The target is a putative snRNP Sm-like protein from Archaea: MNAGRPMELLQNSIGAQVLVELKGRKKIKGRLRGYDQHLNLVLEDAEEISFDAETGEQTVTQVANVIVRGDNVVIVSPPPKQGKKE

The starting binder is a nanobody: QLQLVETGGGLVKPGGSLRLSCVVSGFTSGSYAMAWVRQAPGKELEWVSSIIEDTGFAYYEDSVKGRFTISTDNAKNTLYLQMSSLKPEDTAVYYCARSEDSGGIYRLAHWGQGTQVTVSS

Computed backbone of the complex, before any changes:
């Protein structure tokens, strides 16, 4: 299945929780519903995670369903706590 | 201010086609995403298709891939959903939605009133 193409890795993540690192050190996590060759993403039940470098504070915002513009994507990875956990 | 108005719904037999339109008024310049979201009787909202206006990135839910096409006509401030090979399972109210201005993450923020699509023999 995973023949070394990046899109195959995204295809295998459909339906799974992913963590997306964006430009500006912003992060968003959510269930991956769709993607394209430019790394545009559709995420469900997403949470936006913002970090203030001066104060060290994280802000987590529930953002429901979102579309992520591919030119902002740095890394897409599954979080370590995927699966049956509540 | 910003208003979204859907048209084009109706009753159609299985295998038929419809084109939905969503006219956007109160436009402001920026970077936006738009989407079609549907709700079948007794079901939750389901994203059907979405598009980033300036890049043309289009997403389709698996059940509609190959049958539905999302597009925009920026000169008319109109979003379209061309639906073909319609099935009874496509019966729903279809909503047009648009994000806030963004260059990175698009959240659907503005919604139309919806248009009914009924696929029935």
């Amino acid at each position: 299945m995973n023949a070394g193409r990046p899109m195959e890795l995204l295809q295998n993540s459909i339906g799974a929780q992913v963590l997306v690192e964006l430009k500006g050190r912003k992060k968003i996590k959510g269930r991956l519903r769709g993607y394209d060759q430019h790394l545009n993403l559709v995420l469900e039940d997403a949470e936006e995670i913002s970090f203030d470098a001066e104060t060290g504070e994280q802000t987590v915002t529930q953002v429901a369903n979102v579309i992520v513009r591919g030119d902002n994507v740095v890394i897409v990875s599954p979080p370590p706590k995927q699966g049956k956990k509540e | 201010q910003l208003q979204l108005v859907e048209t084009g719904g109706g009753l159609v037999k299985p295998g038929g086609s419809l084109r939905l339109s969503c006219v956007v008024s109160g436009f402001t310049s920026g970077s936006y995403a738009m989407a079609w979201v549907r709700q079948a009787p007794g079901k939750e909202l389901e994203w059907v298709s979405s598009i980033i206006e300036d890049t043309g990135f289009a997403y389709y839910e698996d059940s509609v891939k190959g049958r539905f096409t999302i597009s925009t006509d920026n000169a008319k401030n109109t979003l379209y959903l061309q639906m073909s090979s319609l099935k009874p399972e496509d019966t729903a109210v279809y909503y047009c939605a648009r994000s806030e201005d963004s260059g990175g993450i698009y959240r659907l923020a503005h919604w139309g009133q919806g248009t009914q699509v009924t696929v029935s023999s």

The site lies mostly on the target's strands. With each chain numbered sequentially, the binder's CDR2 loop covers target Asn40, Val42 and Ile67, while CDR3 makes backbone hydrogen bonds with target Ile67 and Arg69. All structures here are computed, so every effect on binding is a prediction, not a measurement. Each round makes swaps in the template, the best binder so far.

What happens with glycine in place of Ser50, glutamine in place of Asp54 and glutamate in place of Gly104? Ser50 grazes target Val42 and Ile67, while target Arg69 forms a salt bridge with Asp54 and a backbone bond with Gly104. The variant comes out behind in the prediction. It has no reliable pose, so the cause stays open.

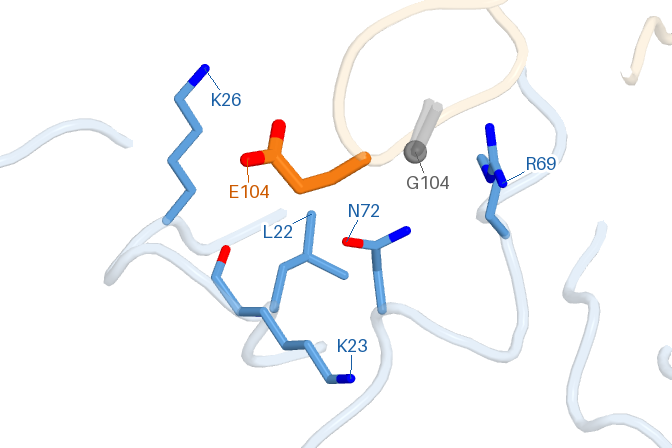
Glutamate in place of Gly104 near target Arg69 and Asn72, with the old side chain gray, the new one orange and target residues blue. Each close-up shows one of several predicted models, with close polar atoms joined by dashes; the text follows the consensus of the predictions, so the two can differ.

How about leucine in place of Ile52, which rests on target Asn40 and Ile67? Predicted binding is weaker. No dependable pose emerges, but with size and hydrophobicity unchanged, the side chain's branching may matter.

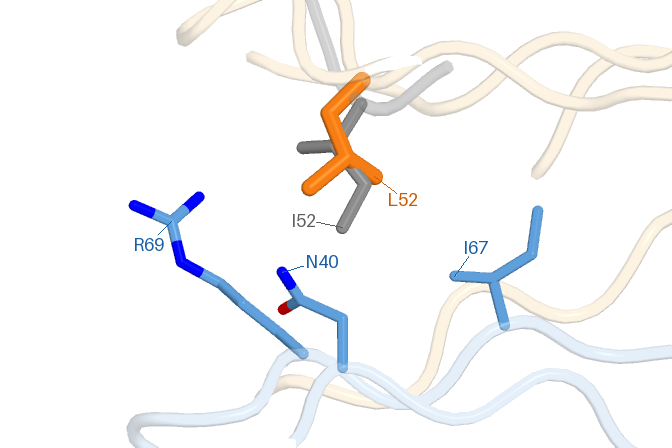
Leucine in place of Ile52, beside target Asn40 and Ile67.

What of tryptophan in place of Ile52, glutamine in place of Tyr106 and isoleucine in place of Arg107? The old residues meet target Asn40 and Ile67, Ile67 and Arg69, and Val63 and Val66, respectively. This set falls behind in the prediction, with no trustworthy structure to explain why.

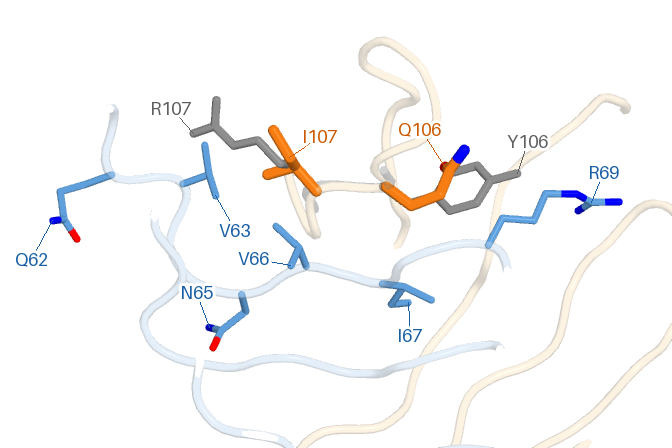
Glutamine in place of Tyr106 and isoleucine in place of Arg107, near target Val63, Ile67 and Arg69.

Does it matter if we put serine in place of Glu53, which has no steady contact, and serine in place of Thr55, which brushes target Arg69? The pair is predicted to bind more weakly. Its pose is uncertain, and those sparse contacts do not explain the loss.

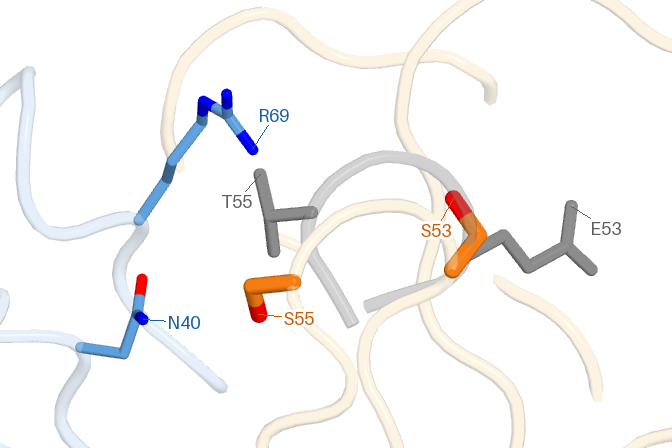
Serines in place of Glu53 and Thr55, with target Asn40 and Arg69.

And leucine in place of Thr55, at that same light contact with target Arg69? This comes out ahead in the prediction and becomes the template. Leu55 packs against the arginine, plausibly covering its hydrocarbon stem. Among other shifts, that arginine's salt bridge moves from binder Asp54 to Asp101.

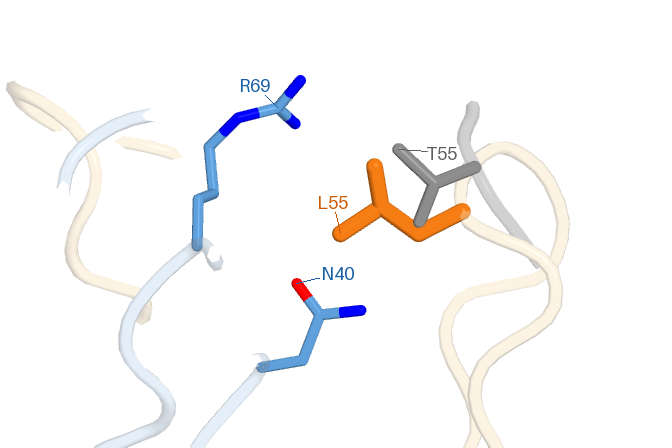
Leucine in place of Thr55, with target Asn40 and Arg69.

What follows from leucine in place of Tyr106, which lies against target Ile67 and Arg69 and hydrogen-bonds to both? The prediction is about level, and the template stays. Leucine keeps the packing and the backbone bond to target Ile67 but loses the bond to Arg69, suggesting that the ring and hydroxyl are dispensable.

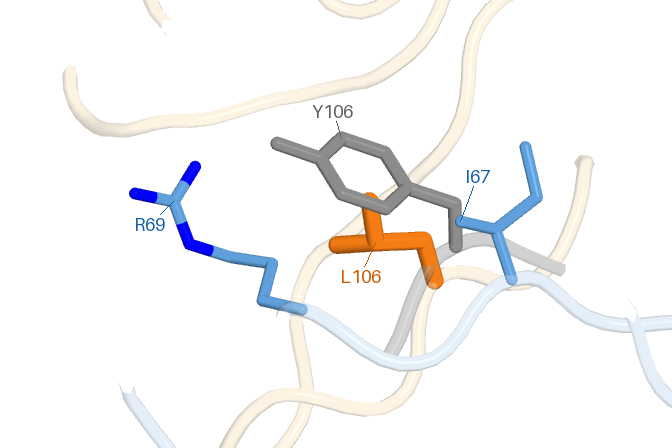
Leucine in place of Tyr106, beside target Ile67 and Arg69.

What would you expect from isoleucine in place of Ala58, lysine in place of Arg107 and phenylalanine in place of Leu108? Only Arg107 has steady contacts, a salt bridge to target Glu48 and packing against Val63. The trio is predicted to bind far more tightly and is carried forward. Lys107 keeps both contacts, Phe108 reaches target Ile67, and Ile58 has no lasting partner. The added hydrophobic contact may help, though no swap is tested alone.

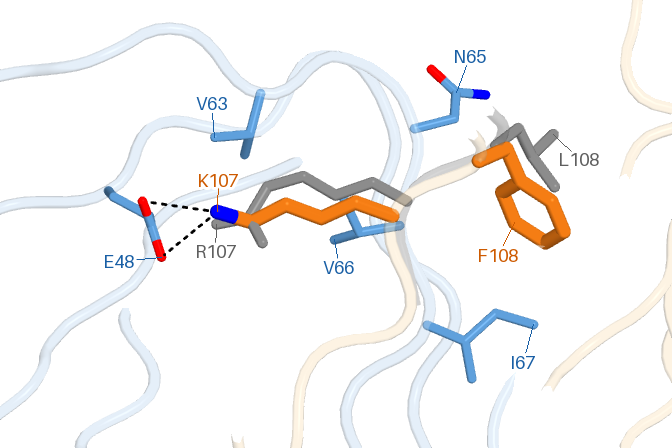
Lysine in place of Arg107 and phenylalanine in place of Leu108, with target Glu48, Val63 and Ile67.

How does the binder fare with phenylalanine in place of Tyr59, glutamate in place of Gly104 and tryptophan in place of Phe108? Tyr59 covers target Arg33, Gly34 and Val42, Gly104 bonds to target Arg69, and Phe108 meets target Ile67. It lands far behind in the prediction, without a credible pose to apportion blame.

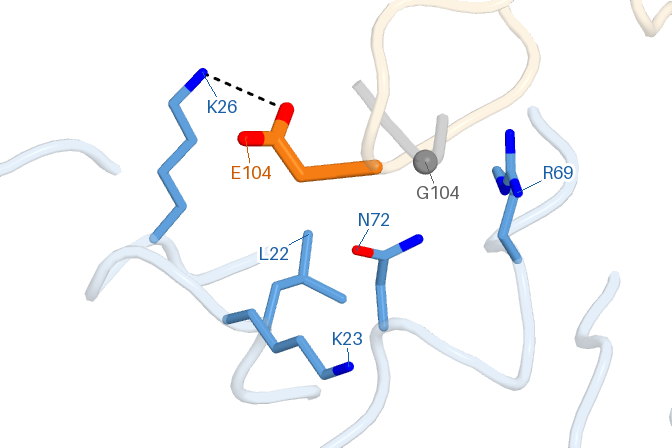
Glutamate in place of Gly104, near target Lys26, Arg69 and Asn72.

What about arginine in place of Tyr59, asparagine in place of Gly104 and phenylalanine in place of Tyr106, where the first touches target Arg33 and the others bond to target Arg69? Predicted binding is far weaker, and the pose is unresolved. Repulsion between the binder's new arginine and target Arg33 is one possibility.

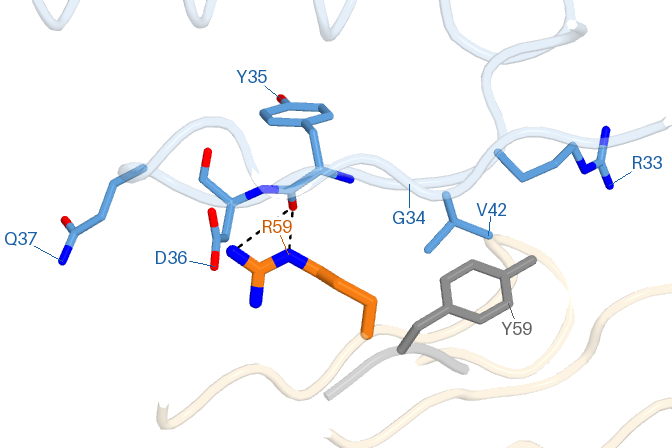
Arginine in place of Tyr59, near target Arg33, Gly34 and Val42.

Where do we land with glutamine in place of Leu55, which leans on target Arg69, and phenylalanine in place of Lys107, which pairs with target Glu48? Far behind in the prediction, with no settled pose. Phenylalanine cannot form the salt bridge, which may be part of the cost.

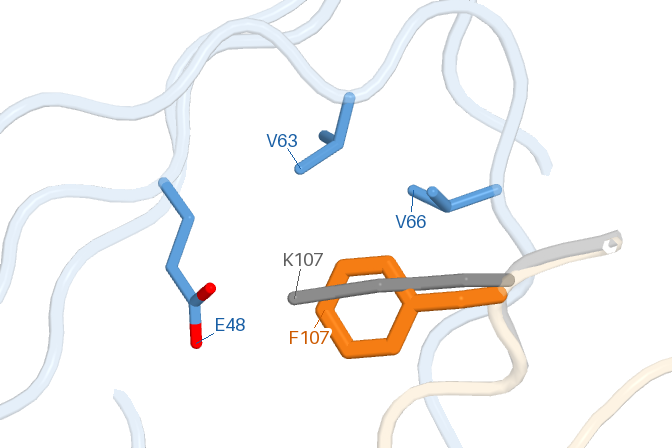
Phenylalanine in place of Lys107, near target Glu48 and Val63.

What comes of leucine in place of Ile52, arginine in place of Phe57 and lysine in place of Phe108, all positions touching target Ile67? The variant is predicted to bind much more weakly. Its placement is unclear, but charged groups probably suit this hydrophobic patch poorly.

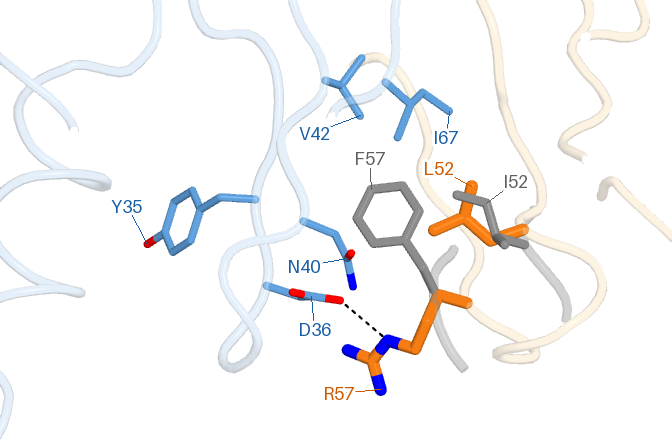
Arginine in place of Phe57 and leucine in place of Ile52, near target Val42 and Ile67.

How about aspartate in place of Ser102, which skims target Lys26, with leucine in place of Tyr106, against target Ile67 and Arg69? The pair comes out ahead in the prediction and is the new template. Leu106 keeps the packing and backbone bond, while Asp102 gains a backbone hydrogen bond to target Lys26, despite the like charge of target Glu48 nearby. Leucine alone is neutral on an earlier template, so aspartate may supply the gain.

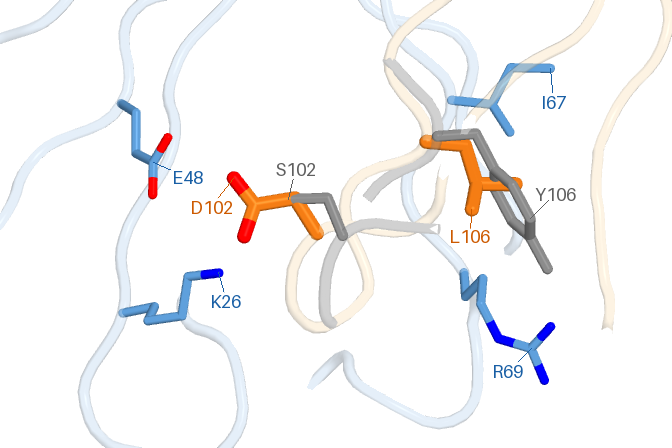
Aspartate in place of Ser102 and leucine in place of Tyr106, with target Lys26, Glu48, Ile67 and Arg69.

What if we put asparagine in place of Leu55 and glutamate in place of Leu106, both now packed against target Arg69? Predicted binding hardly moves, and the template stands. Asn55 hydrogen-bonds to target Asn40, and Glu106 keeps its contacts while joining binder Asp54 and Asp101 in salt bridges to target Arg69. The cost of stripping water from polar groups may offset these gains.

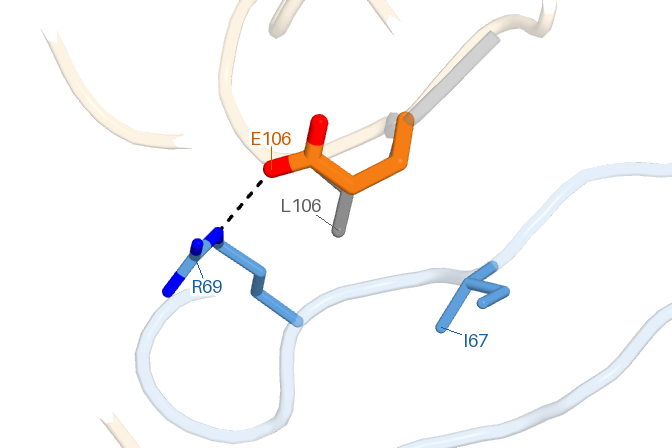
Glutamate in place of Leu106, beside target Ile67 and Arg69.

What does lysine do in place of Gly104, the backbone partner of target Arg69? It puts the design far behind in the prediction. That bond survives, and lysine adds contacts with target Lys23 and Asn72, but binder Asp102 loses its bond to target Lys26. The loop may need glycine's backbone freedom more than extra contacts.

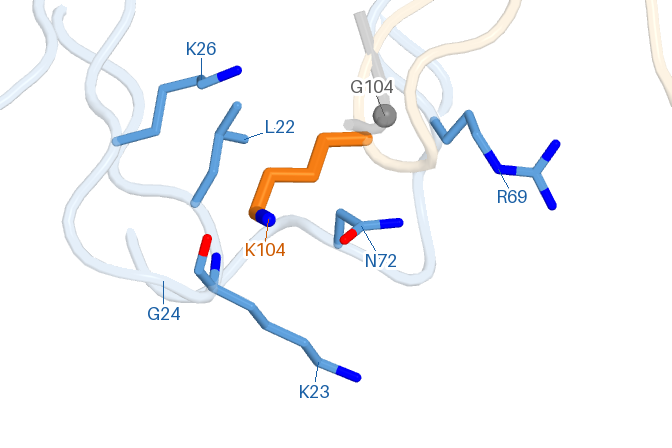
Lysine in place of Gly104, with target Lys23, Arg69 and Asn72.

And asparagine in place of Asp102, bonded to target Lys26, with phenylalanine in place of Leu106, on target Ile67 and Arg69? This design is predicted to bind more weakly. Phe106 retains the contacts, whereas Asn102 only grazes target Lys26, hinting that a negative charge helps beside that lysine.

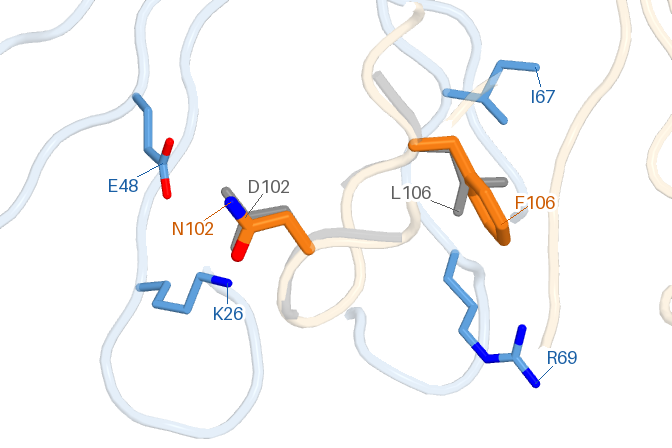
Asparagine in place of Asp102 and phenylalanine in place of Leu106, with target Lys26, Ile67 and Arg69.

What results from aspartate in place of Ser31 and asparagine in place of Phe57? Ser31 hydrogen-bonds to target Arg69, and Phe57 spans target Tyr35, Asp36, Asn40, Val42 and Ile67. The prediction is for much weaker binding. Asp31 has no steady partner, and Asn57 offers just a hydrogen bond to target Asp36, probably a poor trade for the ring's broad packing.

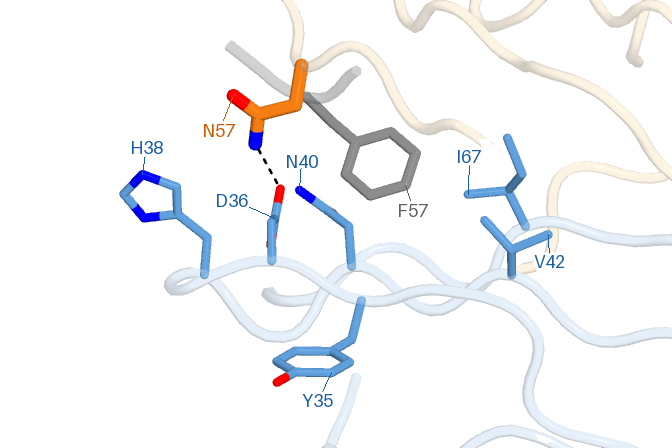
Asparagine in place of Phe57, with target Asp36, Asn40 and Val42.

How would phenylalanine in place of Ile105 and asparagine in place of Leu106 do? Ile105 nestles among target Leu22, Ile28, Glu48 and Val66, and Leu106 lies on target Ile67 and Arg69. They come out far behind in the prediction. No firm pose is found, though the ring may be too bulky for isoleucine's niche.

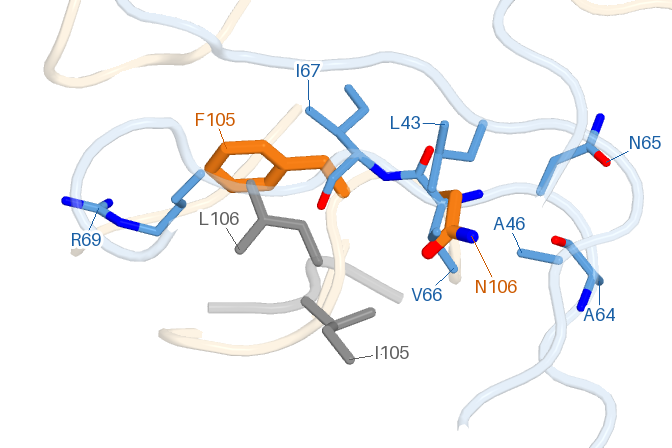
Phenylalanine in place of Ile105 and asparagine in place of Leu106, laid onto the template's pose near target Val66 and Ile67.

What of valine in place of Glu100, glycine in place of Leu106 and arginine in place of Lys107? Glu100 lacks a steady contact, Leu106 covers target Ile67 and Arg69, and Lys107 meets target Glu48 and Val63. Predicted binding weakens sharply, and the pose is uncertain. Losing the side chain at binder position 106 is a plausible contributor.

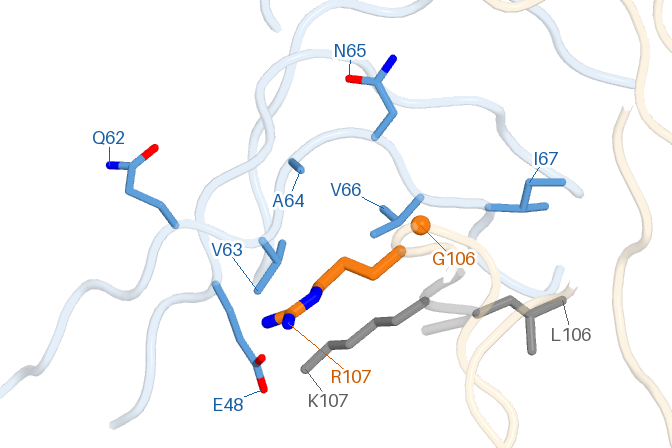
Glycine in place of Leu106 and arginine in place of Lys107, laid onto the template's pose near target Glu48, Val63 and Ile67.

What happens with leucine in place of Phe57, serine in place of Tyr59 and leucine in place of Gly104? Both rings touch target Val42, and the glycine bonds to target Arg69. The variant trails far behind in the prediction and cannot be placed reliably. Reduced packing and a stiffer loop could both contribute.

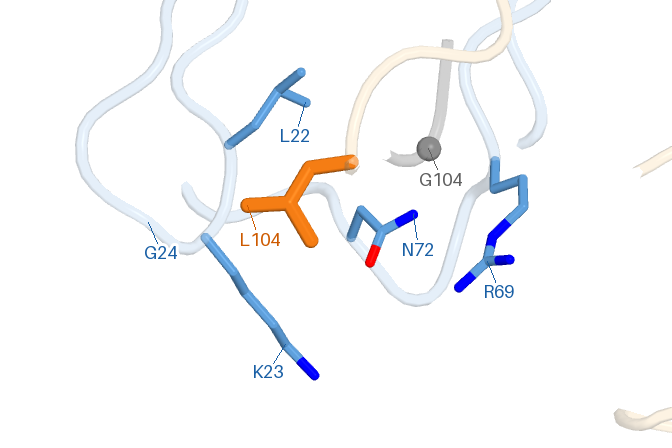
Leucine in place of Gly104, near target Leu22, Arg69 and Asn72.

The best design is the template from round twelve, predicted to bind far more tightly than the start: QLQLVETGGGLVKPGGSLRLSCVVSGFTSGSYAMAWVRQAPGKELEWVSSIIEDLGFIYYEDSVKGRFTISTDNAKNTLYLQMSSLKPEDTAVYYCARSEDDGGILKFAHWGQGTQVTVSS

It carries Leu55, Ile58, Asp102, Leu106, Lys107 and Phe108, and its interface is modeled with confidence.

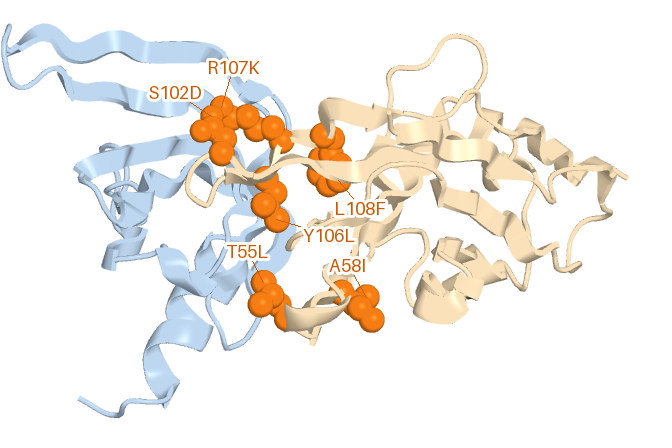
The final complex, with the target pale blue, the binder pale orange and side chains that differ from the start as orange spheres.

So what does this target want? The predictions favor hydrophobic cover around target Val42 and Ile67, supplied by binder Ile52 and the rings of Phe57, Tyr59 and Phe108, with binder Leu55 against target Arg69. In CDR3 they favor glycine at 104, isoleucine at 105 and lysine at 107 opposite target Glu48, probably with aspartate at 102 near target Lys26. Binder position 106 accepts tyrosine or leucine, and glutamate alongside Asn55, each keeping the packing and the backbone bond to target Ile67.

The predictions most directly discourage lysine in place of Gly104 and leucine in place of Ile52, and every variant replacing either residue falls behind. Combined swaps also argue against trading the interface rings at 57, 59 and 108 for small or charged side chains. Added polar contacts alone do not ensure tighter predicted binding.